The starting design was a minibinder of three helices, modelled against a PAS domain-containing protein from Thalassobaculum. Its first and third helices made most of the contact, and the second added a single residue. These effects on binding come from computation; none was measured in the laboratory, and the structures are likewise models.

Target sequence: MWPKPENEDSNFFRLPSVHIPMPIGKINDYPVLAACLEAWRPTAANGFPQSIDPLDMPPAAIKAISLVEWSDEHGDWVLRLSSTLIDESHGRSMRGTTFSEAFVPEDLAKVHARLNEIMQRGEPDLGQHEFYDTRDRVWSFVRLILPLSSDGVKRDRYCLIYDPETFGRRIGT

Starting design: MTEEERRAEQARRVEAWAERIRTEEGSTEWADAFLAAYRELVAEGRASLSEILEALIDVYRKVNR

Co-folded model of the target and the binder:
Amino acid sequence: MWPKPENEDSNFFRLPSVHIPMPIGKINDYPVLAACLEAWRPTAANGFPQSIDPLDMPPAAIKAISLVEWSDEHGDWVLRLSSTLIDESHGRSMRGTTFSEAFVPEDLAKVHARLNEIMQRGEPDLGQHEFYDTRDRVWSFVRLILPLSSDGVKRDRYCLIYDPETFGRRIGT
Amino acid sequence: MTEEERRAEQARRVEAWAERIRTEEGSTEWADAFLAAYRELVAEGRASLSEILEALIDVYRKVNR
Repeated sequence: MWPKPENEDSNFFRLPSVHIPMPIGKINDYPVLAACLEAWRPTAANGFPQSIDPLDMPPAAIKAISLVEWSDEHGDWVLRLSSTLIDESHGRSMRGTTFSEAFVPEDLAKVHARLNEIMQRGEPDLGQHEFYDTRDRVWSFVRLILPLSSDGVKRDRYCLIYDPETFGRRIGT
Repeated sequence: MTEEERRAEQARRVEAWAERIRTEEGSTEWADAFLAAYRELVAEGRASLSEILEALIDVYRKVNR
């Protein structure tokens, strides 16, 4: 659907992303995200969960789930699994993309700082997120981040879930 | 709980979840593809929650491409 960027050397986004934090209580307005949070919540009572049980999630969530993990090899976060929604918005599979490849340099440091803060707290994060694709189109959605761990201790994974009902393209001017 | 009992419970939950795909998403094709992928994972001894999630995502993409 979307063409590849003309310049593939440094990043796939042209402009910085925007993040507007939301109180977690607002998740009740987003039933798919609320169900995902409830699937995560019991496993978090005993430390960071190593995975979310997909059989506790609604089927509608599957197209919206991305899995991100820290890669020692890359020294960066990597989209180990990219959602169908994100891939369609970029016109290609984003699987395996590092965050250094995915974000413009001026936005990358802010993205890392936010993710580090979320992972240090170890709590779910809810927010309105907007980003620009490779054709300068603005995508907007409500996003849930659920902290995970590869071994129950390291804070090195998380699940990104985009609300399928708010996920949509806005053409910016 | 024995490993056999745990596996049987998981299989029941998988079948129930596949029925949710059929009823909530209206897709017998996705449900059947997921069940096939799950059976392959079980035959290979690889039916952890993480592997099931990855299979669901991959199967969804194939079916709804």

In the starting model, helix 1 of the binder lay along a largely nonpolar stretch of the target, where its Trp17 met Leu55, Pro59 and Ile62. Trp17 also used its side chain to hydrogen-bond to the target's backbone at Pro54 and Met57. Nearby, the binder's Arg13 formed salt bridges with the target's Asp53 and Asp56. Helix 3 covered a more mixed surface. There the binder's Leu53 and Leu56 met Pro54, while Glu54, Asp58 and Arg61 paired with the target's Arg80, Arg95 and Asp87 respectively. Each mutant below was built on the running best, which at first was this starting design.

## Ile57 to Asp

The first mutant carried one substitution in helix 3, Ile57 to Asp, and was predicted to bind about as well as the running best, which stayed unchanged. Ile57 had rested against the target's Ile65. Asp57 touched Leu81 instead and formed a hydrogen bond to Thr84. The new polar contact may have made up for the lost nonpolar one.

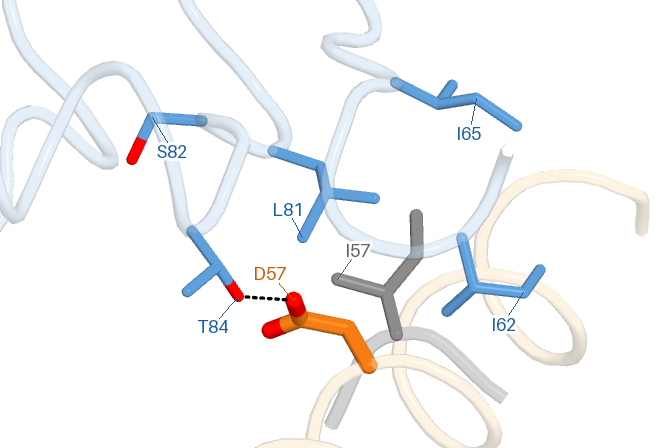
Close-up of Ile57 to Asp, with the old side chain in gray, the new one in orange and the target's residues, including Ile65, Leu81 and Thr84, in blue. The close-ups each come from a single predicted structure, whose polar contacts are dashed; the text follows the consensus of the predictions, so the two can differ.

## Ile21 to Val

This helix 1 substitution, Ile21 to Val, left predicted binding essentially level, and the running best was kept. Both side chains lay against the target's Pro59. Valine is only slightly smaller than isoleucine and just as nonpolar, which probably explains why so little changed.

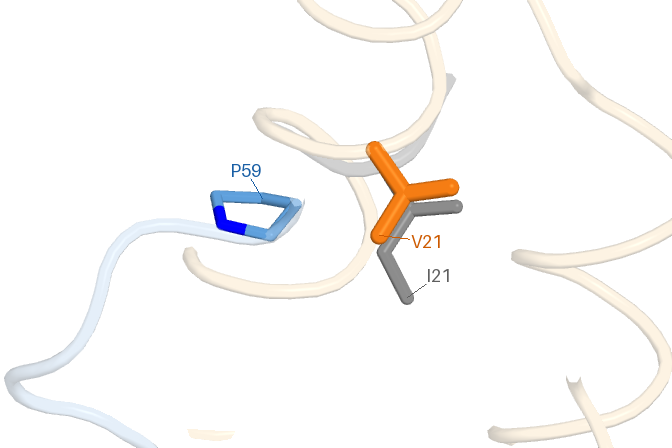
Close-up of Ile21 to Val beside the target's Pro59.

## Ser50 to Asp

Here Ser50, in helix 3, became Asp. The mutant outperformed the starting design in silico and became the running best. Ser50 had made only slight contact with the target's Arg80. Asp50 formed a salt bridge with Arg157 and a hydrogen bond to Ser51. Arginines line this part of the target, so a negative charge probably suits it better than a small neutral side chain.

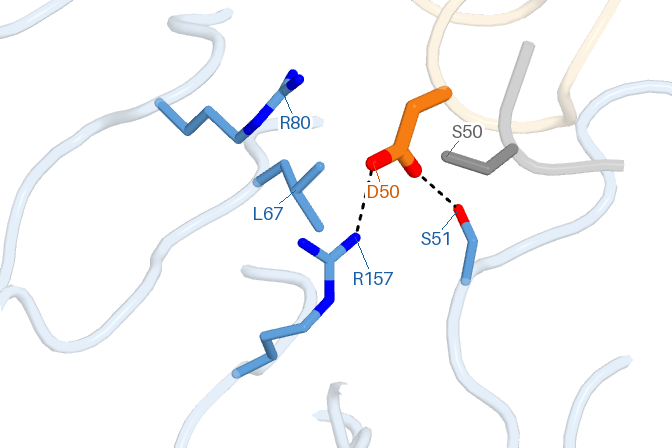
Close-up of Ser50 to Asp, with the target's Ser51, Leu67, Arg80 and Arg157.

## Arg61 to Lys

With Asp50 in place, Arg61 near the end of helix 3 was changed to Lys. No real difference in affinity was expected, so the running best did not change. Arg61 had paired with the target's Asp87. Lys61 kept that salt bridge and also hydrogen-bonded, through its side chain, to the backbone of Ser82. The retained positive charge likely accounts for the even result.

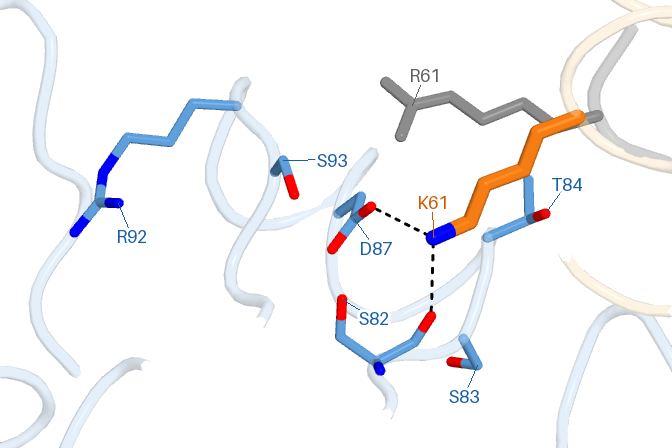
Close-up of Arg61 to Lys, with target residues including Ser82, Thr84 and Asp87.

## Leu53 to Phe

The substitution of Leu53 by Phe, in the middle of helix 3, was predicted to impair binding, and it was not carried forward. Leu53 had nestled among the target's Pro54, Ile65 and Leu81. Phe53 kept the first two, lost Leu81 and reached Met57 and Leu67. Since the surroundings stayed nonpolar, the likelier problem is size: the bulky ring may fit less well than leucine.

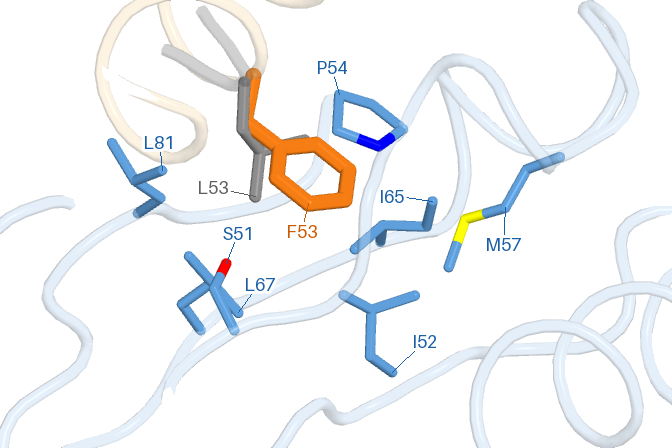
Close-up of Leu53 to Phe, with target residues including Pro54, Met57, Ile65, Leu67 and Leu81.

## Glu25 to Asp

Near the end of helix 1, Glu25 was shortened to Asp. The mutant was predicted to perform on a par with the running best, which remained in place. Glu25 had touched the target's Ala60, whereas Asp25 held no lasting contact. That contact was probably worth little, as a charged side chain gains little from a nonpolar neighbor.

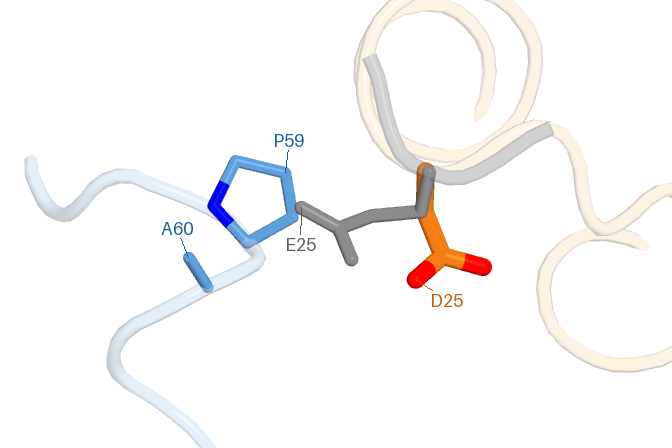
Close-up of Glu25 to Asp, with the target's Pro59 and Ala60.

## Arg65 to Met

The binder's last residue, Arg65, was replaced by Met, with no meaningful change in predicted affinity; the running best stood. Arg65 had made no stable contact with the target, while Met65 lay against Thr84 and Glu88. The added contacts brought no visible gain, and they do not themselves explain why.

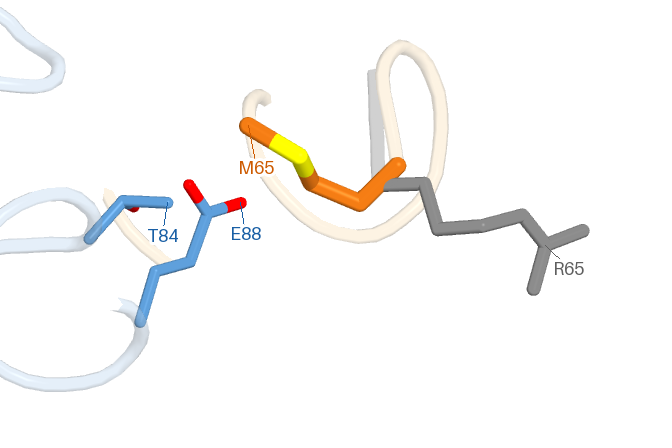
Close-up of Arg65 to Met, with the target's Thr84 and Glu88.

## Arg20 to Met

In helix 1, Arg20 to Met gave another near tie in silico, and the running best was retained. Arg20 had rested on the target's Pro58 and Pro59; Met20 kept only Pro59. Because the arginine made no salt bridge here, losing its charge probably cost little.

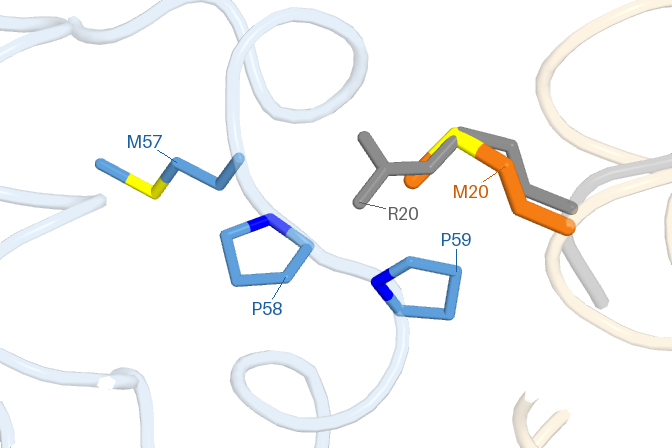
Close-up of Arg20 to Met, with the target's Met57, Pro58 and Pro59.

## Arg13 to Tyr with Arg20 to Val

This mutant combined two helix 1 substitutions, Arg13 to Tyr and Arg20 to Val. It was expected to reduce affinity severely, and neither change was kept. Arg13 had formed salt bridges with the target's Asp53 and Asp56, and Arg20 had touched Pro58 and Pro59. The model gave no reliable placement for the mutant, so its new contacts cannot be read. Tyrosine cannot replace arginine's positive charge beside two aspartates, which may be part of the cause, but the pair was never separated.

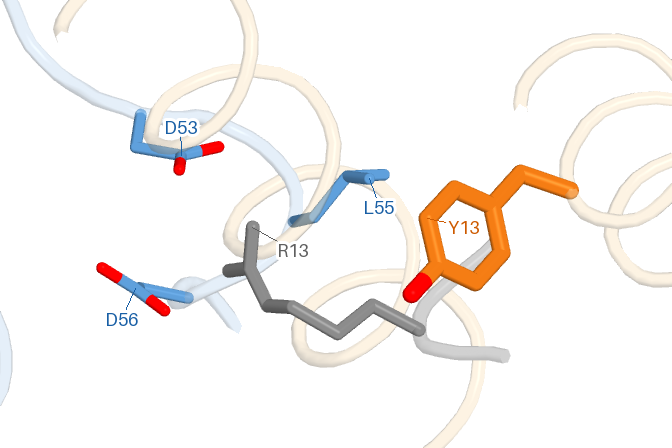
Close-up of Arg13 to Tyr, laid onto the earlier design's pose, with the target's Asp53, Leu55 and Asp56.

## Leu49 to Asn

At the start of helix 3, Leu49 was replaced by Asn. The mutant was predicted to improve binding and became the running best, now carrying Asn49 and Asp50. Leu49 had lain against the target's Ser51, Ile52 and Asp53. Asn49 stayed near all three, hydrogen-bonded to Ser51 and also met Pro54. A polar side chain probably suits this partly polar loop better than leucine.

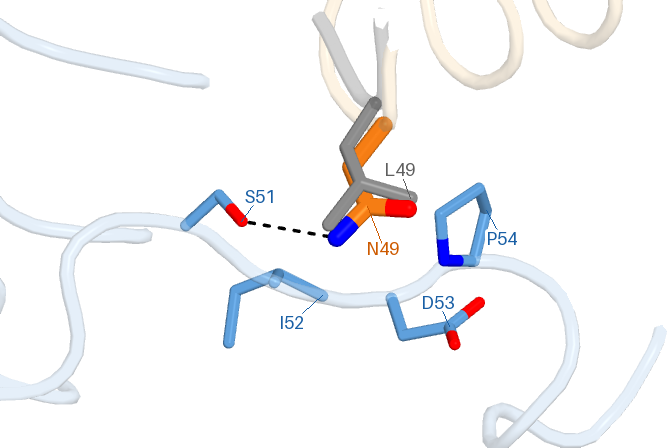
Close-up of Leu49 to Asn, with the target's Ser51, Ile52, Asp53 and Pro54.

## Trp17 to Tyr with Glu25 to Leu

Two helix 1 substitutions were made together: Trp17 to Tyr and Glu25 to Leu. The mutant outperformed the running best in silico and replaced it. Tyr17 kept Trp17's contacts with the target's Leu55, Pro59 and Ile62, and its side chain still hydrogen-bonded to the backbone of Met57, though no longer to that of Pro54 or Leu55. Leu25 touched Pro59 and Ala60, as Glu25 had. Leucine is the more natural match for those nonpolar neighbors, but the gain belongs to the pair, since neither change was tested alone.

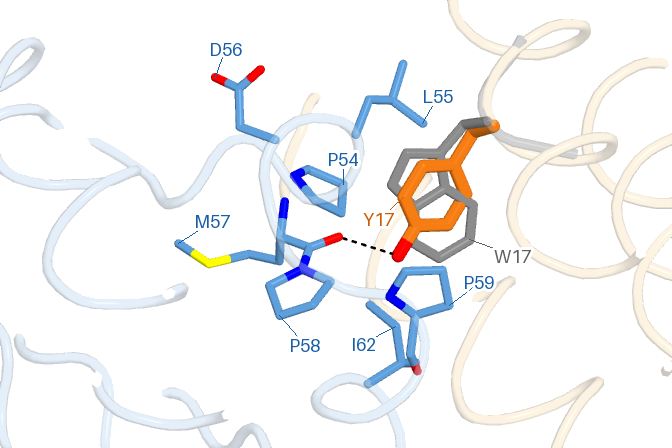
Close-up of Trp17 to Tyr, with target residues including Leu55, Met57, Pro59 and Ile62.

## Asp50 to Gly

This mutant revisited position 50, changing Asp to Gly, and it underperformed in silico, so Asp50 stayed. Asp50 had by now formed salt bridges with both Arg80 and Arg157 of the target. Gly50 has no side chain to pair with them and kept no stable contact. Losing the negative charge beside two arginines is the likely reason.

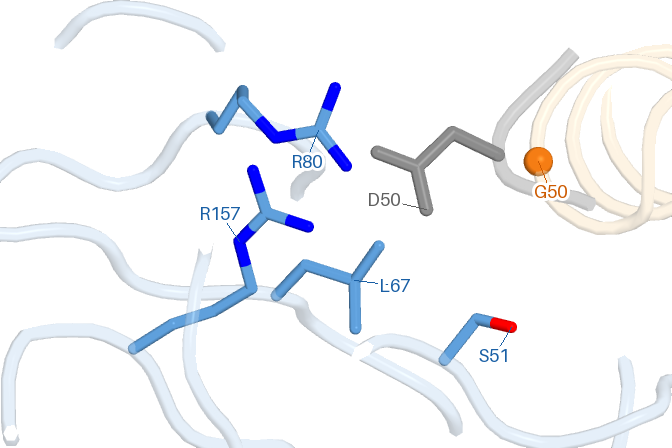
Close-up of Asp50 to Gly, with the target's Ser51, Leu67, Arg80 and Arg157.

## Leu53 to Phe, on the newer background

Leu53 to Phe was tried again, now alongside Tyr17, Leu25, Asn49 and Asp50. It was again expected to reduce affinity, and leucine was kept. Leu53 had touched the target's Pro54, Ile65, Leu67 and Leu81. Phe53 held on to Pro54 and Ile65, lost the other two, and met Ile52, Met57 and Ile62. As before, new nonpolar contacts did not compensate, which fits a site that has trouble with the larger ring.

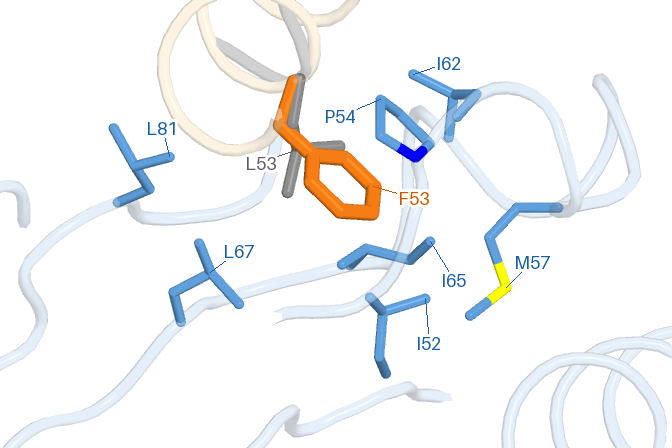
Close-up of Leu53 to Phe on the newer background, with target residues including Ile52, Pro54, Met57, Leu67 and Leu81.

## Glu54 to Pro

Glu54, within helix 3, was changed to Pro. Predicted binding was greatly impaired, and the running best was unaffected. Glu54 had formed a salt bridge with the target's Arg95 and touched Leu81; Pro54 of the binder kept only Leu81. Asn49 also lost its contacts with Ser51 and Ile52. Proline tends to disrupt helices, so the damage probably went beyond the missing charge.

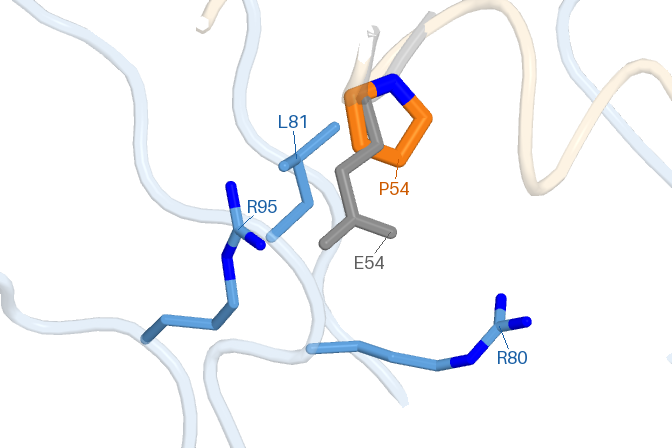
Close-up of Glu54 to Pro, with the target's Arg80, Leu81 and Arg95.

## Asp58 to Gln

Further along helix 3, Asp58 to Gln made little difference to predicted affinity, and the running best held. Asp58 had formed a salt bridge with the target's Arg95, while Gln58 made no lasting contact. The binder's Glu54 still paired with Arg95, which may be why the loss was tolerated.

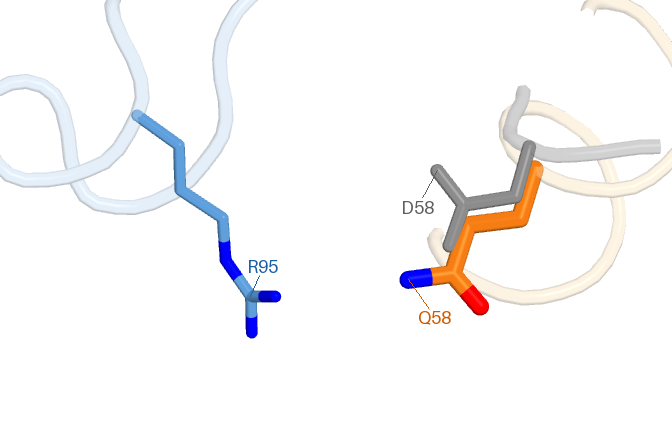
Close-up of Asp58 to Gln, with the target's Arg95.

## Asp58 to Ser

The same position was then changed from Asp to Ser, again with a roughly equal prediction and no change to the running best. Ser58, like Gln58, gave up the salt bridge with Arg95 and found no steady partner. Glu54 again kept its own pairing with that arginine, consistent with the same explanation.

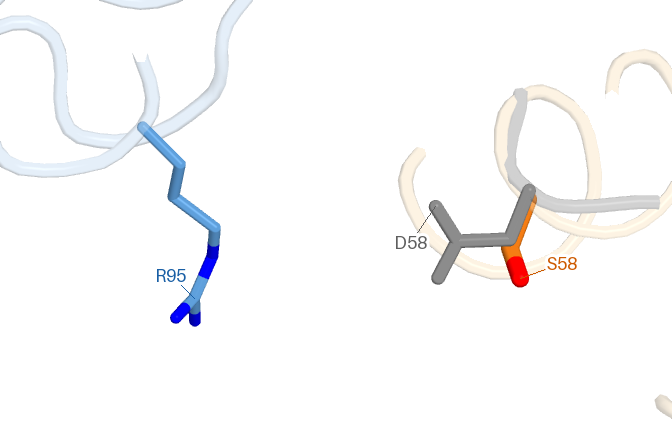
Close-up of Asp58 to Ser, with the target's Arg95.

The overall best was therefore the mutant that brought in Tyr17 and Leu25, on top of Asn49 and Asp50. It was predicted to bind far better than the starting design.

Final design: MTEEERRAEQARRVEAYAERIRTELGSTEWADAFLAAYRELVAEGRASNDEILEALIDVYRKVNR

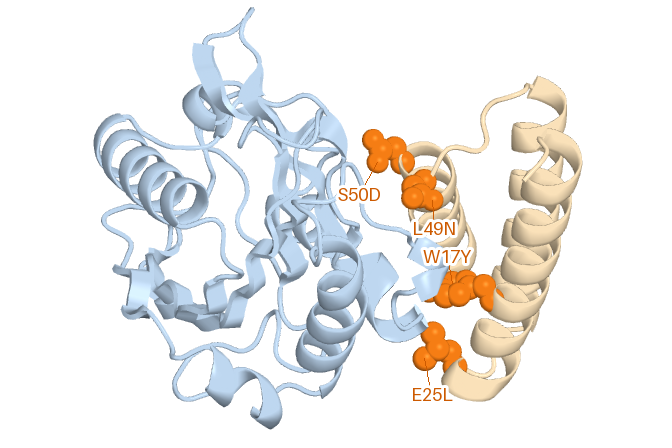
The whole final complex, with the target in pale blue, the binder in pale orange and the side chains that differ from the start as orange spheres.

## What this target wants from a binder

The predictions favor a binder whose helix 3 matches the target's charges. Position 50 is the clearest case: Asp, facing Arg80 and Arg157, was favored over both Ser and Gly. Position 54 appears to need a residue that suits a helix, and Glu also pairs with Arg95; proline is best avoided. Asp58 pairs with the same arginine, yet Gln and Ser did about as well, so that position looks free to vary. At position 61, either Arg or Lys serves opposite Asp87.

Between these charges, position 53 favors leucine over phenylalanine, a result seen on two backgrounds. Position 49, beside Ser51, favors polar Asn over Leu.

On helix 1, nonpolar or aromatic side chains suit the surface around Leu55, Pro59 and Ile62. Tyr17 and Leu25 were favored together, though their separate shares are unknown. Position 21 accepts Ile or Val, and position 20 accepts Arg or Met. Keeping Arg13 near Asp53 and Asp56 seems prudent, but the only evidence comes from a mutant that also changed Arg20.